A tyrosine stands on a helix of the nickel metallochaperone HypA from unclassified Candidatus Omnitrophota, beside a strand whose backbone is open to pairing. Helix and strand together form the site for a 63-residue minibinder.

Target sequence: MHDIHILKNIFKYLQEQEDQACRKLKKVHFSISEFGNFNQEHFLEHYRHAVRATRFQGLEIAVKTIPFGPELEITGLEFAGQTSKEE

Starting binder: MRRIYNKAIFTNNPELFEIYKARARRRARRAKRELERLGLRPVVEFYYDYENGTYVIEMYAEA

Folding the sequences together gives this model.
Amino acid sequence: MHDIHILKNIFKYLQEQEDQACRKLKKVHFSISEFGNFNQEHFLEHYRHAVRATRFQGLEIAVKTIPFGPELEITGLEFAGQTSKEE
Amino acid sequence: MRRIYNKAIFTNNPELFEIYKARARRRARRAKRELERLGLRPVVEFYYDYENGTYVIEMYAEA
């Protein structure tokens, strides 16, 4: 499984979410399945390298390992300025 | 439209894609009544990205 292709899709997805919300992302939550074919340590190493070339340099991430579930999921997004409610 | 509760699943495996797509649709169906009381409706979108060889399932609620 080629992590770089999944990472490109992740950044594409995050860009779309920023554009739709008209707000910058502050933090992204990932979950990674413990028993999948996906190596969390390898994913994070590649993420840290790849993110520097994107608009998401400096974006905070949280990663949770789960025993069962999708190999890789974005489970939540936190946007900057969320203390101001949209009307 | 504003989107909240954003989640996404990424996989290269077509069999897992079908499993998680079905799960996402069932979850959306079960949550529909409660979300509608909050003025929201559940949405599940899915596609294959040919450039990256990745199946994507996007889930959110929209006002």

Every structure and effect described here is computed, not measured. At the start, binder Ala8 and Phe10 pair with the target strand and rest against that tyrosine, target Tyr13. Each step makes substitutions in the baseline, the best binder so far.

## Step 1: Ile9 and Tyr47

If we introduce asparagine in place of Ile9 and tryptophan in place of Tyr47, we expect much looser binding. Ile9 lies against target Pro70 and Glu73, while Tyr47 only grazes the target helix. The variant cannot be placed reliably, but polar asparagine may suit the proline ring poorly.

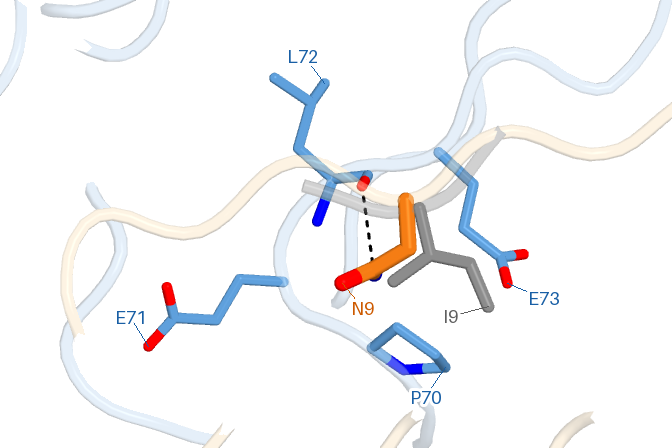
Asparagine (orange) in place of Ile9 (gray), with target Pro70 to Glu73 (blue). In every panel, a dashed line is a polar contact in that particular model; the text counts only contacts that most of the models share.

## Step 2: Lys7 and Tyr20

The variant with alanine in place of Lys7 and glutamate in place of Tyr20 is predicted to bind far more weakly. Lys7 touches target Thr75, and Tyr20 covers target Gly69 and Pro70, hydrogen bonding to the glycine backbone. No dependable pose emerges, perhaps for want of that aromatic cover.

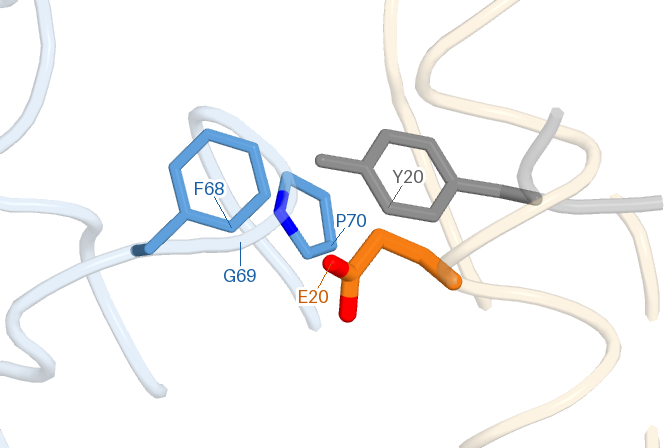
Glutamate in place of Tyr20, with target Phe68, Gly69 and Pro70.

## Step 3: Asn6 and Lys7

Per the model, lysine in place of Asn6 with glutamate in place of Lys7 probably impairs recognition severely. The original residues meet target Leu77 and Thr75, respectively. The new arrangement is uncertain, though target Glu73 could repel the glutamate.

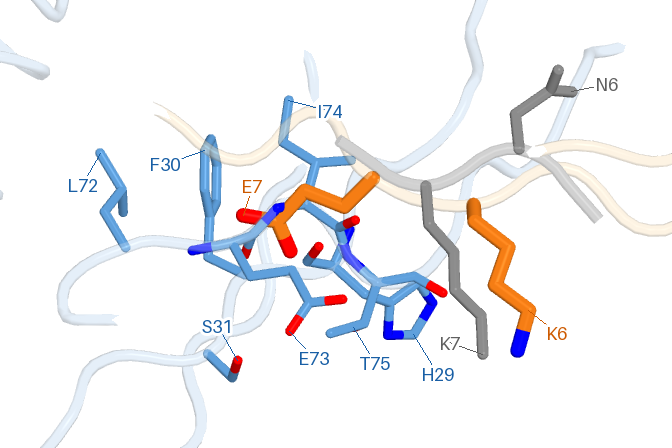
Lysine in place of Asn6 and glutamate in place of Lys7, overlaid on the earlier pose, with target Leu72 to Thr75.

## Step 4: Arg2 and Asp49

With asparagine in place of Arg2 and glutamine in place of Asp49, we expect much looser binding. Removing Arg2 takes a positive charge away from target Arg23. However, Asp49 hydrogen bonds to target Asn9 and forms a salt bridge with target Lys12, whereas neutral glutamine merely brushes the lysine. That loss plausibly outweighs any relief.

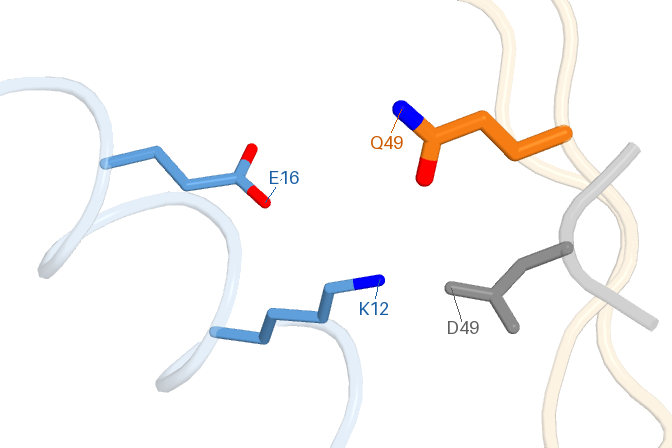
Glutamine in place of Asp49, the old binder overlaid on the new pose, with target Lys12 and Glu16.

## Step 5: Tyr20 and Asn52

The variant with glutamine in place of Tyr20 and aspartate in place of Asn52 shows far weaker predicted binding. Gln20 still reaches target Pro70 but not Gly69. Asp52 trades a hydrogen bond with target Asn9 for one with target His5 and a salt bridge to target Lys8. Either substitution could be responsible.

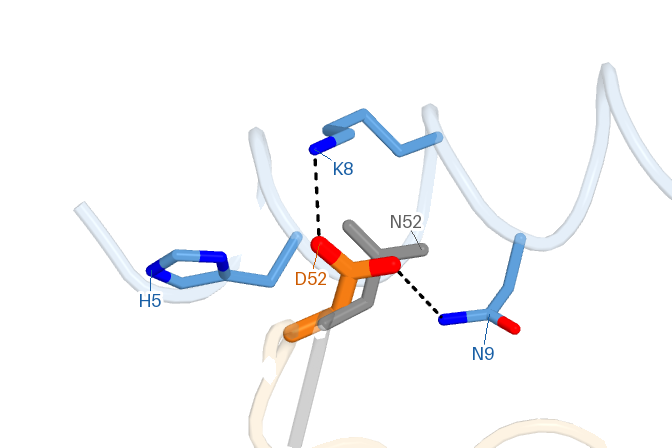
Aspartate in place of Asn52, with target His5, Lys8 and Asn9.

## Step 6: Tyr20 and Glu58

Per the model, leucine in place of Tyr20 with glutamine in place of Glu58 probably harms recognition greatly. Glu58 rests on target Tyr13 near target Glu16, so neutralizing it should ease repulsion, but leucine lacks the ring and hydroxyl of Tyr20. Without a trustworthy pose, the cause stays open.

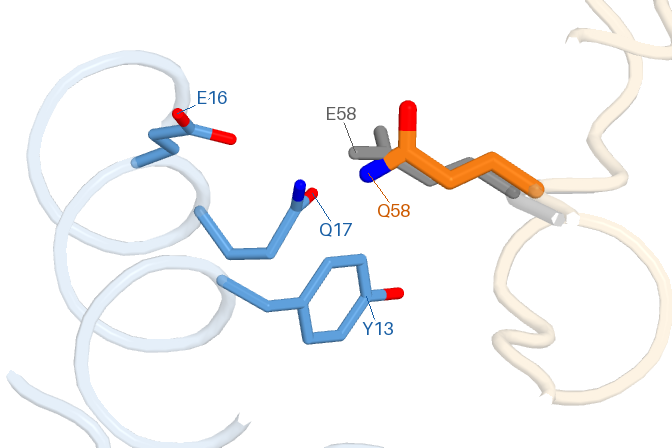
Glutamine in place of Glu58, with target Tyr13, Glu16 and Gln17.

## Step 7: Lys7 and Glu58

If we introduce isoleucine in place of Lys7 and serine in place of Glu58, modelled binding loosens sharply. Ile7 keeps target Thr75 and adds target Glu73, but the short serine scarcely reaches target Tyr13. Binder Tyr20 also loses its hold on target Gly69, which may add to the cost.

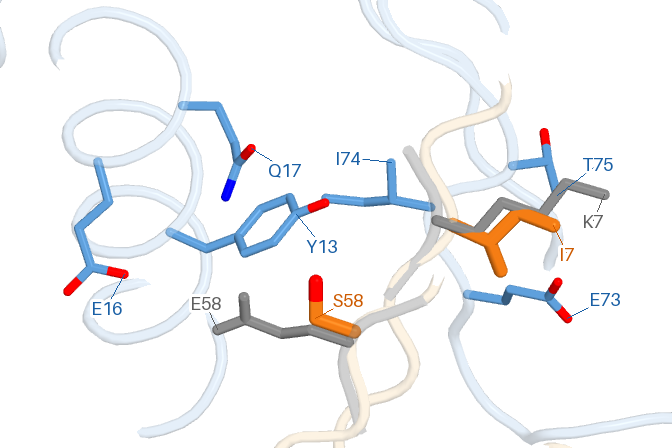
Isoleucine in place of Lys7 and serine in place of Glu58, with target Tyr13, Glu73 and Thr75.

## Step 8: Arg23 and Thr54

The variant with tyrosine in place of Arg23 and valine in place of Thr54 is predicted to bind more strongly than the baseline, until now the starting design. Tyr23 settles on target Pro70, which arginine only skimmed. Val54 gives up threonine's hydrogen bond to target Asn9 but extends its packing to target His5 and Ile6.

Nearby, binder Lys7 gains a hydrogen bond to the target Thr75 backbone, binder Tyr20 shifts its own to the target Glu71 backbone, and binder Phe10 loses its pairing with target Leu72. Broader nonpolar contact may explain the gain, and both substitutions are carried forward.

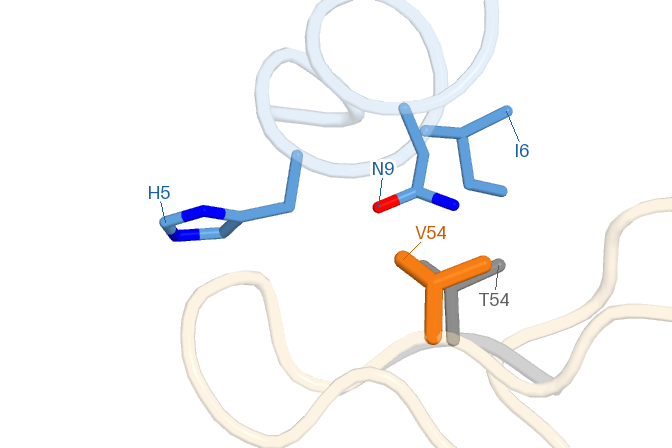
Valine in place of Thr54, with target His5, Ile6 and Asn9.

## Step 9: Ala8 and Asn52

Per the model, glycine in place of Ala8 with histidine in place of Asn52 probably impairs recognition badly. The pose is unresolved. Glycine removes the methyl group facing target Tyr13 and may slacken the paired strand, while histidine may not preserve the hydrogen bond to target Asn9.

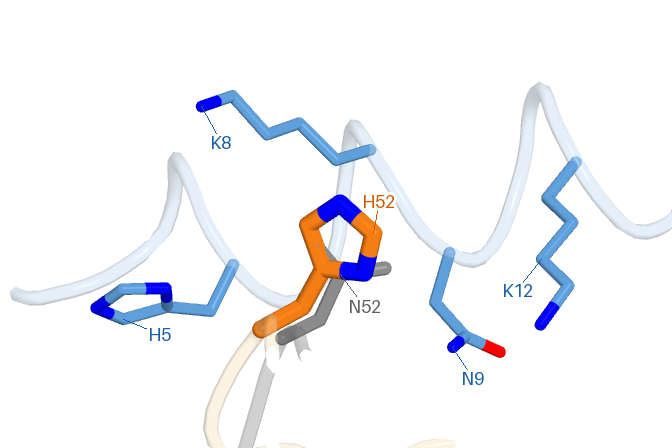
Histidine in place of Asn52, with target His5, Lys8, Asn9 and Lys12.

## Step 10: Asn6 and Asp49

With leucine in place of Asn6 and glutamine in place of Asp49, we expect much looser binding. Leucine retains contact with target Leu77, although binder Lys7 swings from target Thr75 to Glu73. Glutamine again forfeits the salt bridge to target Lys12, which suggests that this charge pair matters.

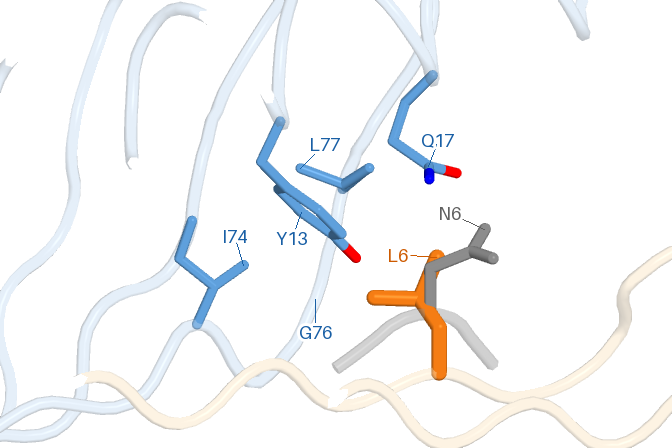
Leucine in place of Asn6, with target Tyr13, Gln17 and Leu77.

## Step 11: Asp49 and Glu58

The variant with arginine in place of both Asp49 and Glu58 is predicted to bind more weakly. Both arginines form salt bridges with target Glu16, and Arg58 stays on target Tyr13. Yet Arg49 now faces target Lys12 with a like charge, a penalty the new pairs may only partly repay.

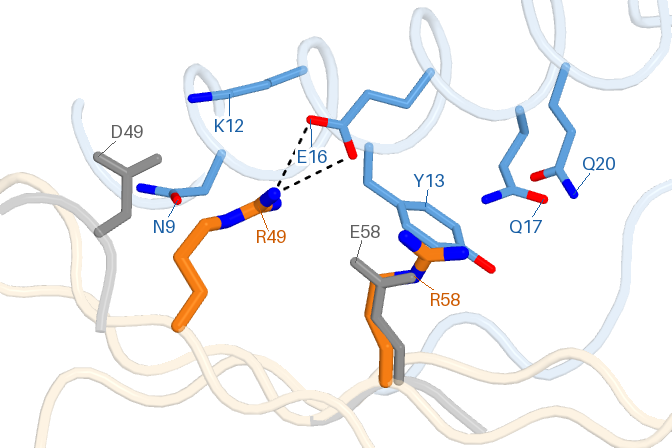
Arginine in place of Asp49 and Glu58, with target Lys12, Tyr13 and Glu16.

## Step 12: Phe10 and Arg27

Per the model, tyrosine in place of Phe10 with phenylalanine in place of Arg27 probably damages recognition heavily. Phe10 nestles among target Asn9, Ile10, Tyr13 and Ile74, and Arg27 forms a salt bridge with target Glu73. No clear pose results, but burying a hydroxyl and removing a charge pair could each be costly.

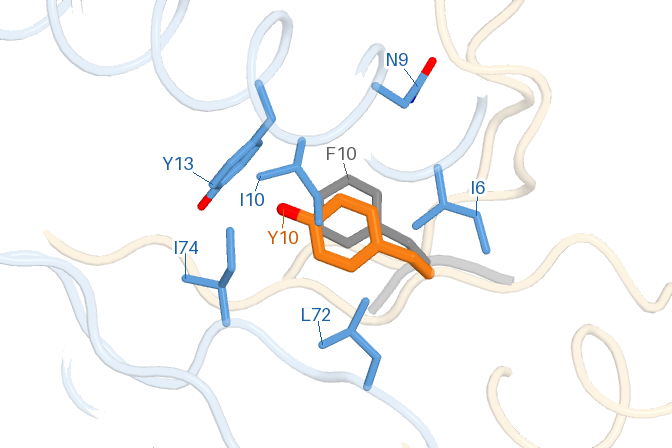
Tyrosine in place of Phe10, overlaid on the earlier pose, with target Ile10, Tyr13 and Ile74.

## Step 13: Tyr20 and Tyr23

If we introduce valine in place of Tyr20 and aspartate in place of Tyr23, computed binding is far looser. Both tyrosines lean on target Pro70. The new contacts are uncertain, but proline stacks well against aromatic rings, and neither replacement offers one.

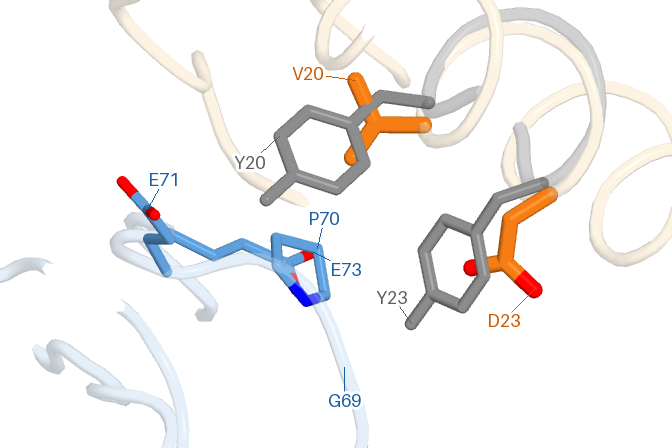
Valine in place of Tyr20 and aspartate in place of Tyr23, overlaid on the earlier pose, with target Pro70 and Glu71.

## Step 14: Lys7 and Asn52

The variant with phenylalanine in place of Lys7 and aspartate in place of Asn52 shows weaker predicted binding. Asp52 keeps the hydrogen bond to target Asn9, touches target His5 and pairs with the charge of target Lys8. Phe7 still meets target Thr75 but lacks the hydrogen bond to its backbone, possibly the greater effect.

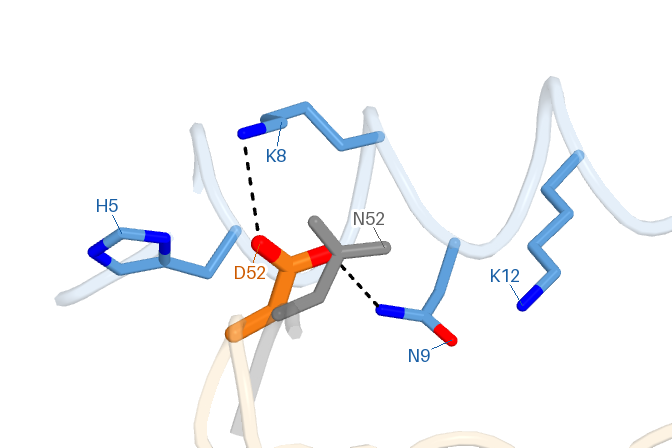
Aspartate in place of Asn52, with target His5, Lys8, Asn9 and Lys12.

## Step 15: Asn6 and Ile9

Per the model, aspartate in place of Asn6 with tyrosine in place of Ile9 probably impairs recognition severely. With no credible pose, we can only infer that a charge suits target Leu77 poorly, or that tyrosine crowds isoleucine's place against target Pro70 and Glu73.

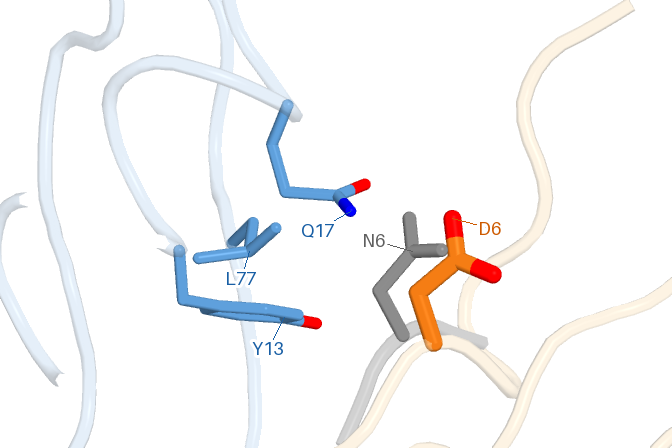
Aspartate in place of Asn6, with target Tyr13, Gln17 and Leu77.

## Step 16: Leu40 and Asn52

With phenylalanine in place of Leu40 and aspartate in place of Asn52, we expect tighter binding. Neither residue at position 40 touches the target consistently. Asp52 retains the hydrogen bond to target Asn9, lies against target His5 and Lys8, and forms a salt bridge with target Lys12.

Charge pairing is a plausible cause, but Asp52 also appears in the setbacks of steps 5 and 14, and Phe40 could act indirectly. Both substitutions enter the baseline.

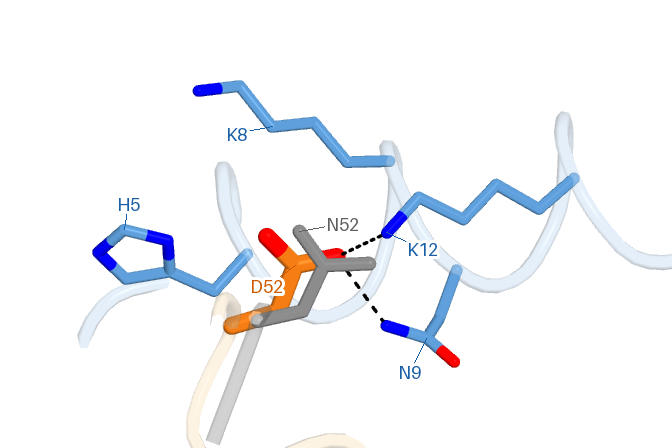
Aspartate in place of Asn52, with target His5, Lys8, Asn9 and Lys12.

## Step 17: Tyr23 and Asp52

The variant with arginine in place of Tyr23 and asparagine in place of Asp52 is predicted to bind far more weakly. Arg23 lets go of target Pro70, and Asn52 touches only target Asn9. This double reversion supports the value of the pair without separating their shares.

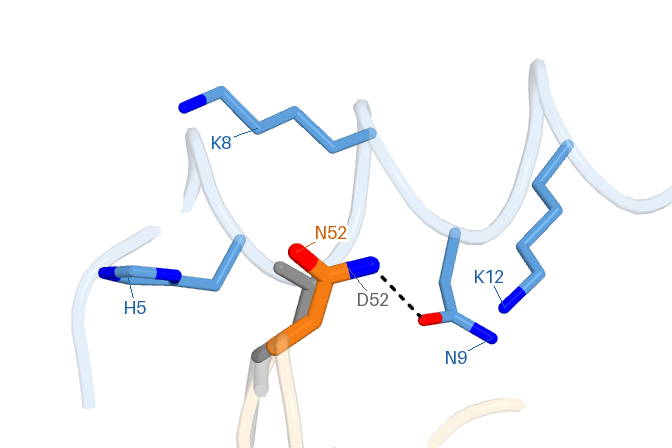
Asparagine in place of Asp52, with target His5, Lys8, Asn9 and Lys12.

## Step 18: Arg3 and Tyr20

Per the model, methionine in place of Arg3 with glutamate in place of Tyr20 probably harms recognition greatly. Arg3 hydrogen bonds to target Gln20, which a methionine side chain is unlikely to match. The binder's position is unsettled, but glutamate may again be a poor cover for target Pro70.

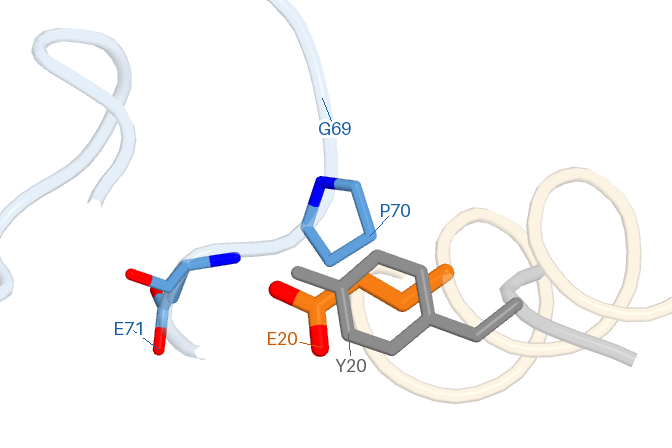
Glutamate in place of Tyr20, overlaid on the earlier pose, with target Gly69, Pro70 and Glu71.

## Step 19: Phe10 and Asn12

If we introduce methionine in place of Phe10 and leucine in place of Asn12, we expect much looser binding. Asn12 only grazes target Met1, His2 and Ile6, so suspicion falls on losing the ring between target Ile10, Tyr13 and Ile74. No reliable pose confirms this.

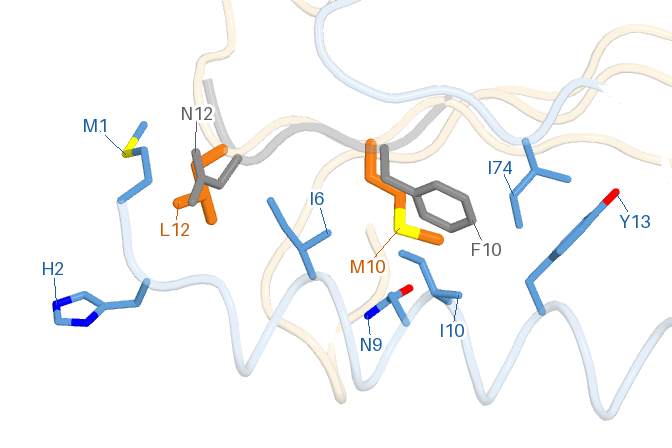
Methionine in place of Phe10 and leucine in place of Asn12, overlaid on the earlier pose, with target Ile6, Ile10, Tyr13 and Ile74.

## What the target asks of a binder

The best design comes from step 16. It carries Tyr23, Phe40, Asp52 and Val54, and is predicted to bind far better than the start, with a confidently modelled interface.

Final binder: MRRIYNKAIFTNNPELFEIYKAYARRRARRAKRELERLGFRPVVEFYYDYEDGVYVIEMYAEA

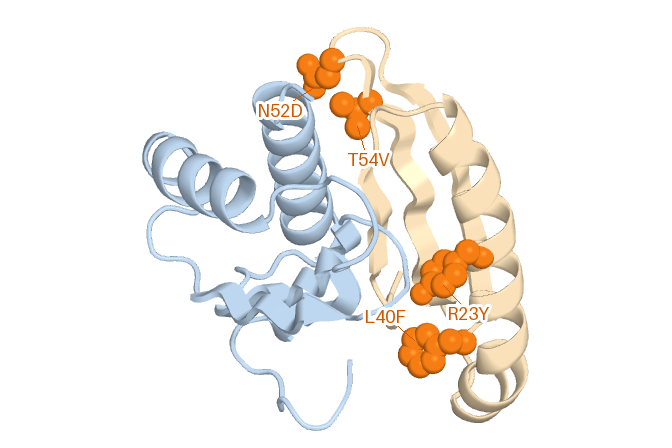
The final complex, with the target pale blue, the binder pale orange and side chains that differ from the start as orange spheres.

The predictions favor a binder strand paired with target Ile74, offering lysine at position 7, alanine at 8, isoleucine at 9 and phenylalanine at 10. They favor tyrosines at binder positions 20 and 23 over target Pro70. Along the target helix, they favor acidic side chains at binder positions 49 and 52 near target Lys12, a small nonpolar one at 54, and one at 58 long enough to reach target Tyr13.

They disfavor removing those aromatic rings, neutralizing or reversing the charge of binder Asp49, and disturbing the paired strand. Because the substitutions come in pairs, each preference for a single position remains an inference.